Mutations in a minibinder against a universal stress protein

The target was a universal stress protein from Alphaproteobacteria: MTDVVKKVYDTEDDNQRIFLVVVDNSEEMLVALRFACMRAKSLGGRVALFRDIEPSDYHHWAAVSDLMQQEAREAAEERLNELAQEVVELSGQIPALYIRAGPIEEELIALINEEPTISVLVLAASASKDGPGPLVSHLIGKGTNSCRIPITIVPGNLSASQIDALA

The starting binder had 73 residues: QEVRATLYPFEEDEDFGPDSYIAALRLVDPDDDSPDDVVIHFIYPPAPGITREEFLELFRENFLDRPEFEIVQ

Predicted starting complex, target first:
Amino acid sequence: MTDVVKKVYDTEDDNQRIFLVVVDNSEEMLVALRFACMRAKSLGGRVALFRDIEPSDYHHWAAVSDLMQQEAREAAEERLNELAQEVVELSGQIPALYIRAGPIEEELIALINEEPTISVLVLAASASKDGPGPLVSHLIGKGTNSCRIPITIVPGNLSASQIDALA
Amino acid sequence: QEVRATLYPFEEDEDFGPDSYIAALRLVDPDDDSPDDVVIHFIYPPAPGITREEFLELFRENFLDRPEFEIVQ
């Protein structure tokens, strides 16, 4: 029974734990990033960074849409490279970087299924009274049946000292 | 400060199906009897047939590097 449970949770290889962080423009993303980096450092694991590029509202302008998509990809690459430096400083290892285009919920689950080494998803919940954010809300609902890995949800308003105490 | 982990019974959580577990880490100040508002949730996918004890064992393995954490039920 323990072997079957480990297989389902993908917990058999602690030296290859990869903590996936979803990169967006929110301040709370940095909280999830720090938590993931501290856990990875403690366990000798790695961080992976995922940035989704949503389709432009300008799809009916094909030439403009192609240029805007290329610019969005370039901006995502620059942002991920900046964060990668912080990940190395905090966790000690170079992160894996992923950029996908499409609906974020679908692309996130697809990445997780395609990359079996990804073992934990780390998200920050918005402290807003309007709810924890659309991605967290989606995954807590019926989305958990489609996500093969555990999901860690950190409050988006934690200080660095609180993160370090809990990670 | 003190960190405590609480395991939610899966039968009491309407948002999760059977065979699912949630663990929560709380930062607790032993000198402060106010409720601890800092909670990190760990949501595990359904695992048919997993027992409570098997889940607790797997969860504790994630924090062997933090022996000061008190894992409670």
């Amino acid at each position: 029974m323990t072997d079957v449970v480990k297989k389902v949770y993908d917990t058999e290889d602690d030296n290859q734990r990869i903590f996936l962080v979803v990169v967006d423009n929110s301040e709370e993303m940095l909280v999830a990033l720090r938590f993931a980096c501290m856990r990875a450092k403690s366990l000798g694991g790695r961080v992976a960074l995922f940035r989704d590029i949503e389709p432009s509202d300008y799809h009916h302008w094909a030439a403009v849409s192609d240029l805007m998509q290329q610019e969005a990809r370039e901006a995502a690459e620059e942002r991920l490279n900046e964060l990668a430096q912080e990940v190395v400083e905090l966790s000690g290892q170079i992160p894996a970087l992923y950029i996908r285009a499409g609906p974020i919920e679908e692309e996130l689950i697809a990445l997780i299924n395609e990359e079996p080494t990804i073992s934990v998803l780390v998200l920050a919940a918005s402290a807003s009274k309007d709810g924890p954010g659309p991605l967290v809300s989606h995954l807590i609902g019926k989305g958990t049946n489609s996500c093969r890995i555990p999901i860690t949800i950190v409050p988006g308003n934690l200080s660095a000292s609180q993160i370090d105490a809990l990670a | 400060q003190e960190v405590r982990a609480t395991l939610y019974p899966f039968e009491e959580d309407e948002d999760f199906g059977p065979d699912s577990y949630i663990a929560a880490l709380r930062l607790v100040d032993p000198d402060d009897d106010s409720p601890d508002d800092v909670v990190i949730h760990f949501i595990y996918p359904p695992a048919p047939g997993i027992t409570r004890e098997e889940f607790l064992e797997l969860f504790r393995e994630n924090f062997l590097d933090r022996p000061e954490f008190e894992i409670v039920q």

The site centred on a target strand, whose I151 and I153 formed backbone hydrogen bonds with I43 and H41 in the binder's third strand. Beside it the target offered a hydrophobic patch of F35, V154, L158 and L166, with its Y9, P150, R17 and R39 further along the interface. All structures and effects on binding came from modelling and a computed interface score, not from experiments.

Each candidate was made from the best design so far, called the reference, and compared with it. Below, residues belong to the binder unless assigned to the target.

1. V3->L lengthened a first-strand side chain that rested against target L166. The candidate was predicted to bind worse. Leucine still reached target L166, but the binder's F69 no longer did, suggesting that the extra bulk crowded a neighbour off their shared partner.

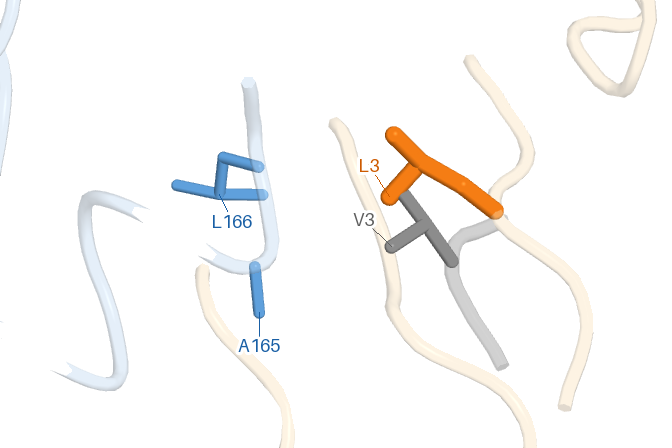
V3->L is shown near target A165 and L166, with the old side chain gray, the new one orange and target residues blue. These views use one predicted model apiece and draw its polar contacts as dashes; only those that persist from model to model count as bonds in the text.

2. I40->A was combined with F69->W. I40, in the third strand, lay against target F35, V154 and L166, and the loop residue F69 also met target L166. The score was essentially unchanged, and the reference stayed. Alanine retained only target F35, tryptophan kept target L166, and the binder shifted, bringing its L25 onto that leucine too. New packing may have offset what the smaller residue gave up.

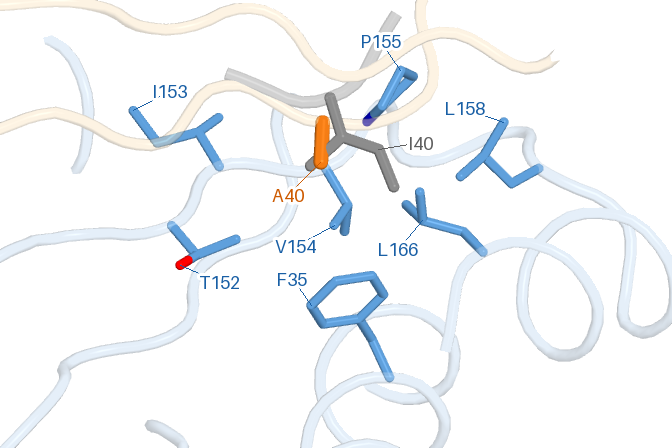
I40->A is shown with target F35, T152, I153, V154, P155, L158 and L166.

3. I40->Y and F69->R changed the same pair on the hydrophobic patch. This candidate was far inferior by the score, and its position on the target could not be modelled reliably. An oversized ring or a charge beside target L166 could each have been responsible.

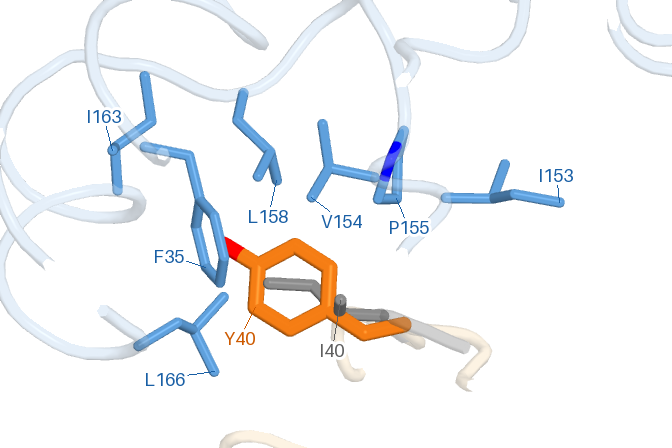
I40->Y is shown with target F35, I153, V154, P155, L158, I163 and L166.

4. I40->K put a charge at the patch, while A47->R replaced a loop alanine touching target Y9. Predicted binding was worse. The binder moved, K40 took over the backbone bond to target I153 from H41, and R47 found no lasting partner. Lysine's reluctance to be buried may have pushed the strand out of register, although neither mutation was tested alone.

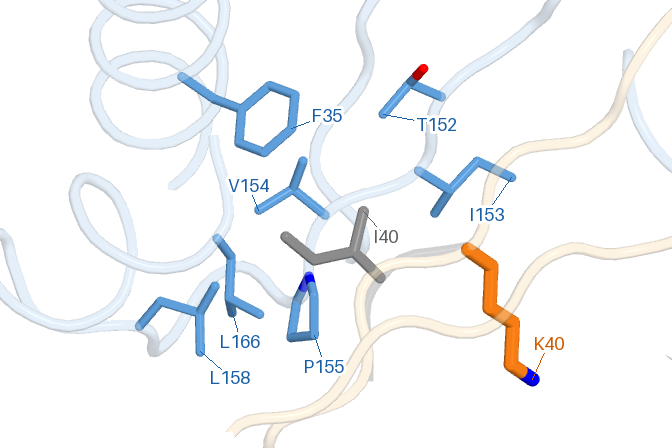
I40->K is shown with target F35, T152, I153, V154, P155, L158 and L166.

5. V39->T added a hydroxyl to a third-strand residue that only grazed target I153 and P155. The candidate came out level with the reference and was not kept. Threonine still brushed target P155, and its valine-like shape probably mattered more than its polarity at so marginal a position.

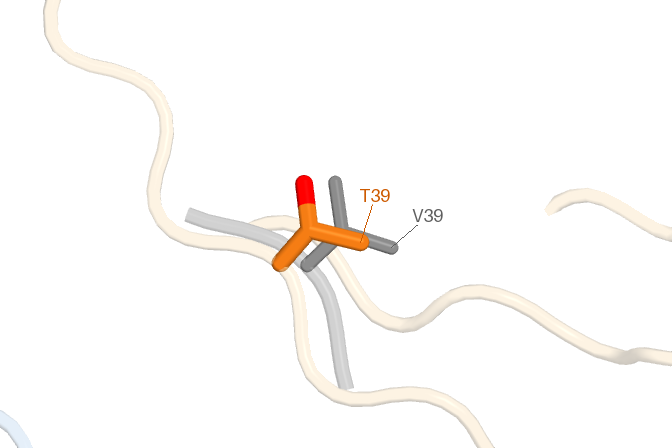
V39->T is shown with no target residue near enough to draw.

6. V38->P altered the loop leading into the third strand, where valine contacted target L158. The candidate was superior by the score and became the reference. Proline preserved that contact, and L27 gained one with target Q162. The ring may have held the loop in a shape suited to the edge of the patch.

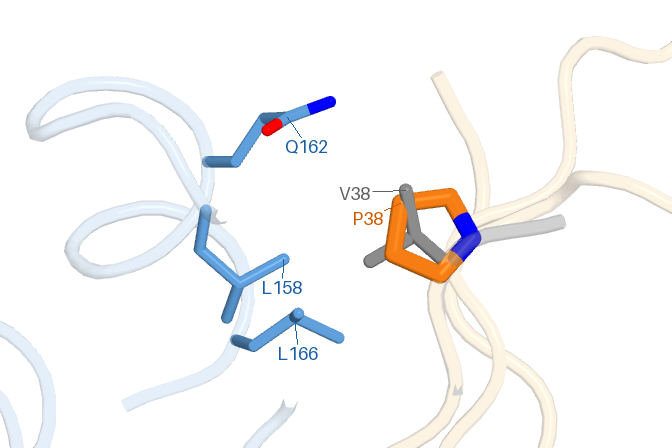
V38->P is shown with target L158, Q162 and L166.

7. P67->V replaced a loop proline that had no consistent contact with the target. The result was predicted to bind far worse. Valine made no lasting contact either, but D65 lost its salt bridge to target R39, R66 its hydrogen bond to the backbone of target A165, and I50 its contact with target Y9. Proline probably braced the loop that presented D65 and R66.

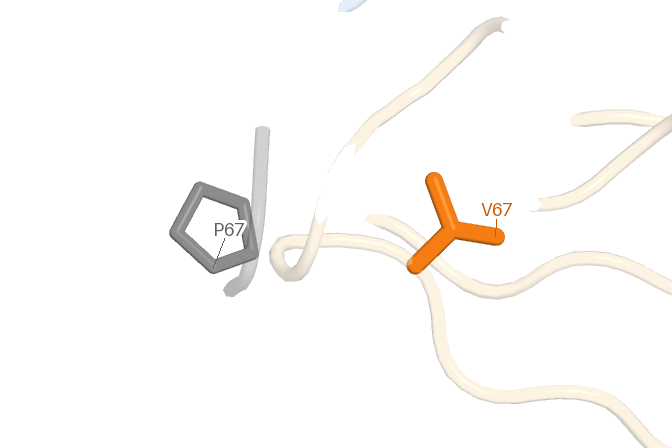
P67->V is shown with the old binder laid onto the new pose and no target residue near enough to draw.

8. N62->D came with F69->M. N62, in the binder's helix, hydrogen-bonded to target R17 and, through the backbone, to target R39; F69 leaned on target L166. By the score, the pair was inferior. Aspartate kept the backbone bond and formed a salt bridge with target R17, but methionine left target L166. Target R39 also lost its bridge to D65 and lay close to the like-charged R66. These costs seemingly outweighed the new ion pair.

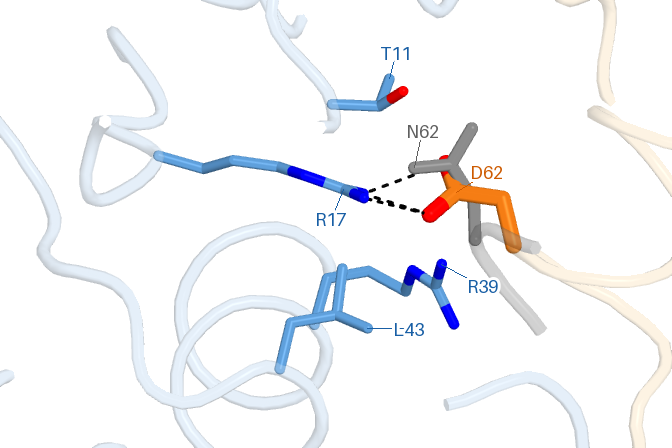
N62->D is shown with target T11, R17, R39 and L43.

9. Y44->K replaced a third-strand ring lying against target Y9 and P150. The candidate was predicted to bind worse. Lysine held no steady contact and the binder shifted, taking F42 off target F35 and P45 off target Y9 and P150, despite gains elsewhere. Nonpolar surface at position 44 probably helped seat this end of the strand.

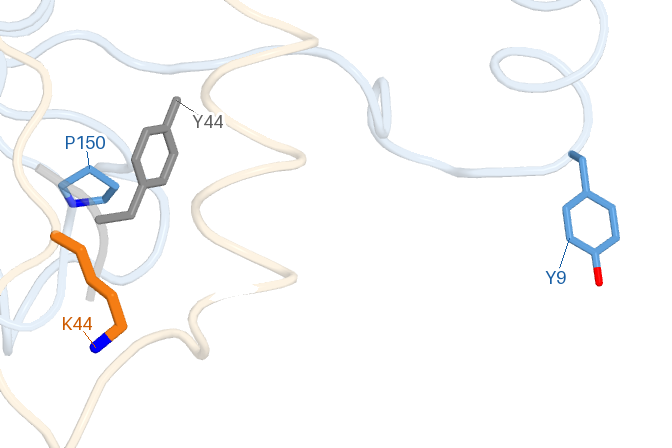
Y44->K is shown with target Y9 and P150.

10. L64->S made a loop residue small and polar where leucine had no regular partner on the target. Predicted binding was better, and serine joined P38 in the reference. It made no lasting contact itself, but neighbouring D65 now met target L43 and L27 reached target A165, while A47 and I50 left target Y9. The benefit was presumably indirect, perhaps through a resettling of the loop.

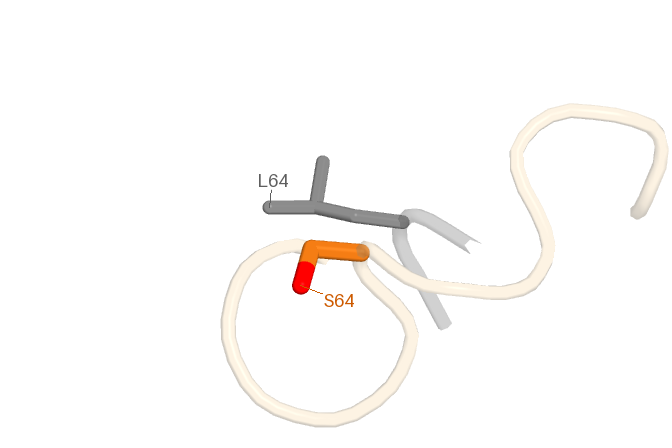
L64->S is shown with no target residue near enough to draw.

11. L58->R changed a helix residue touching target M1 and Y9, and R66->V changed the loop arginine bonded to the backbone of target A165 and A167. Together they were far inferior by the score. In a shifted pose, R58 had no stable partner and V66 rested on target L166, while D65 left target L43 and F69 left target L166. Lost helix packing and lost hydrogen bonds to the target's C-terminus were both plausible causes.

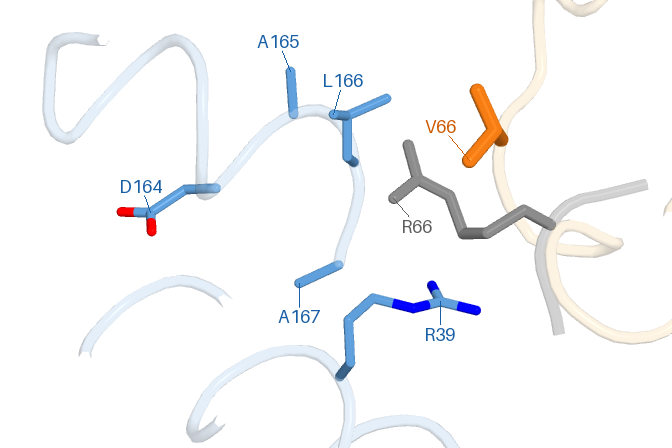
R66->V is shown with target R39, D164, A165, L166 and A167.

12. Y44->I replaced the tyrosine, which in this reference lay against target P150. Predicted binding hardly moved, so tyrosine stayed. Isoleucine maintained the contact, which lysine had not done, suggesting that hydrophobic packing counted for more here than the ring or its hydroxyl.

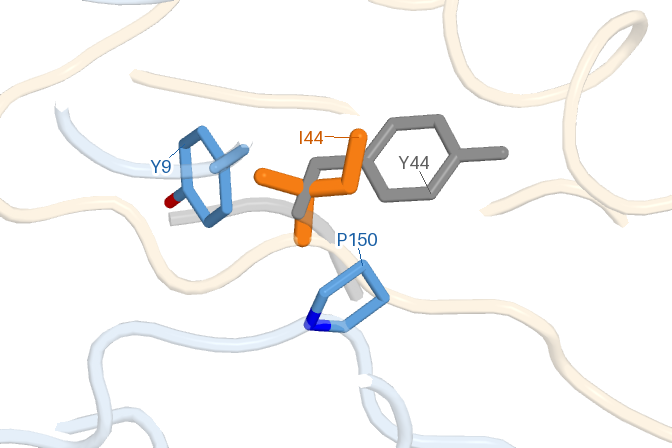
Y44->I is shown with target Y9 and P150.

13. F42->Q was paired with D65->M. F42, in the third strand, only skimmed target I151 and T152, whereas D65 bridged to target R39, hydrogen-bonded to target S42 and touched target L43. The candidate was predicted to bind far worse, and no dependable arrangement of the complex emerged. Methionine could not have supplied the salt bridge, but a more polar strand may also have contributed.

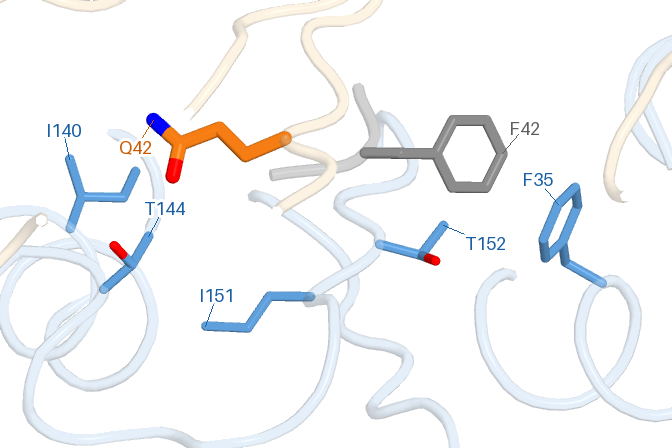
F42->Q is shown with the variant laid onto the earlier design's pose, beside target F35, I140, T144, I151 and T152.

14. I40->W enlarged the side chain seated on target F35, V154 and L166. By the score it was far inferior. Tryptophan reached the same residues, but the binder moved and L27 came away from target Q162 and L166. As the tyrosine candidate had hinted, the patch apparently lacked room for a large ring at this position.

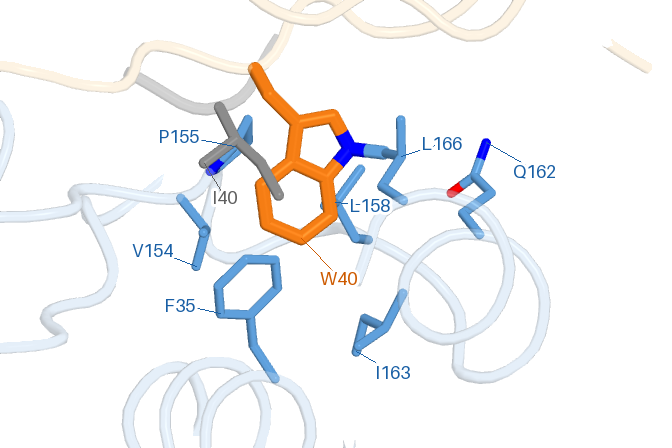
I40->W is shown with target F35, V154, P155, L158, Q162, I163 and L166.

15. Q1->M and D15->E changed the N-terminal residue and a loop residue, neither in sustained contact with the target. This candidate was predicted to bind better, and both mutations entered the reference. The new side chains also lacked steady partners, so the contacts did not explain the gain.

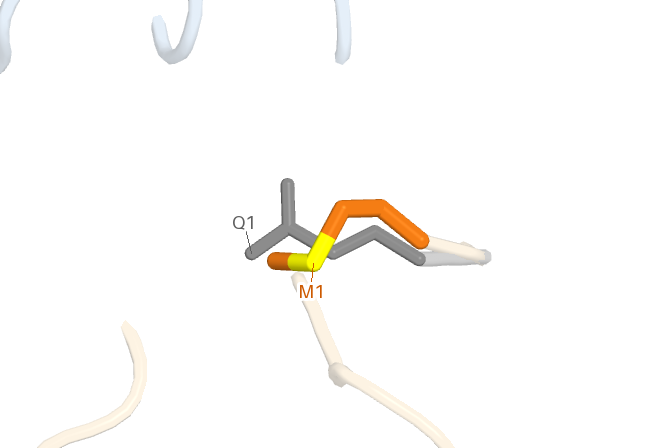
Q1->M is shown with no target residue near enough to draw.

16. R26->L, in the second strand, accompanied A47->T in a loop. R26 had lightly touched target L166, and A47 had grazed target S146 and C147. The candidate was far inferior by the score. Leucine had no lasting contact, threonine remained as peripheral as alanine, and P38 lost target Q162. Such small changes did not readily account for so large a drop.

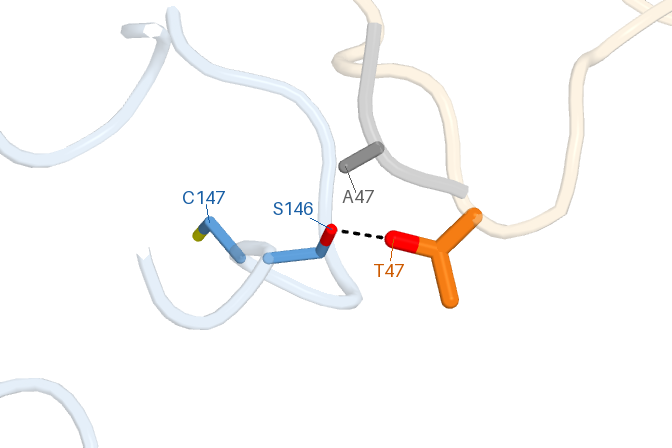
A47->T is shown with target S146 and C147.

The best design was candidate 15, carrying Q1->M, D15->E, V38->P and L64->S. It had a confidently modelled interface and was predicted to bind far better than the start: MEVRATLYPFEEDEEFGPDSYIAALRLVDPDDDSPDDPVIHFIYPPAPGITREEFLELFRENFSDRPEFEIVQ

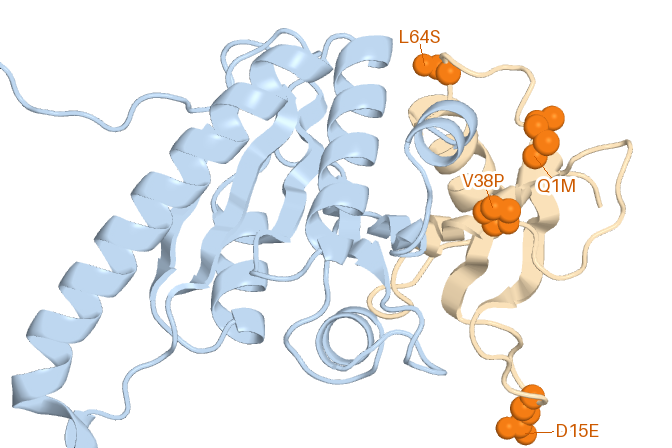
The final complex is shown with the target pale blue, the binder pale orange and the side chains that differ from the start as orange spheres.

Overall, the predictions favored a binder that paired its H41 and I43 backbone with the target strand and covered the adjoining patch with closely fitting nonpolar residues: V3, L27, P38, I40 and F69. A medium aliphatic side chain suited position 40, where alanine was tolerated in the company of W69. Position 44 accepted tyrosine or isoleucine against target P150, which L58 also touched in the final model.

On the polar side, the favored designs kept an acidic D65 against target R39 and an arginine at 66 bonded to the target's C-terminal backbone, with serine at 64 and proline at 67 probably shaping that loop. The predictions argued against extra bulk at 3 or 40, lysine at 44 and the loss of P67. Less certainly, since the mutations came in pairs, they also argued against positive charges at 40, 58 or 69 and nonpolar replacements for D65 or R66.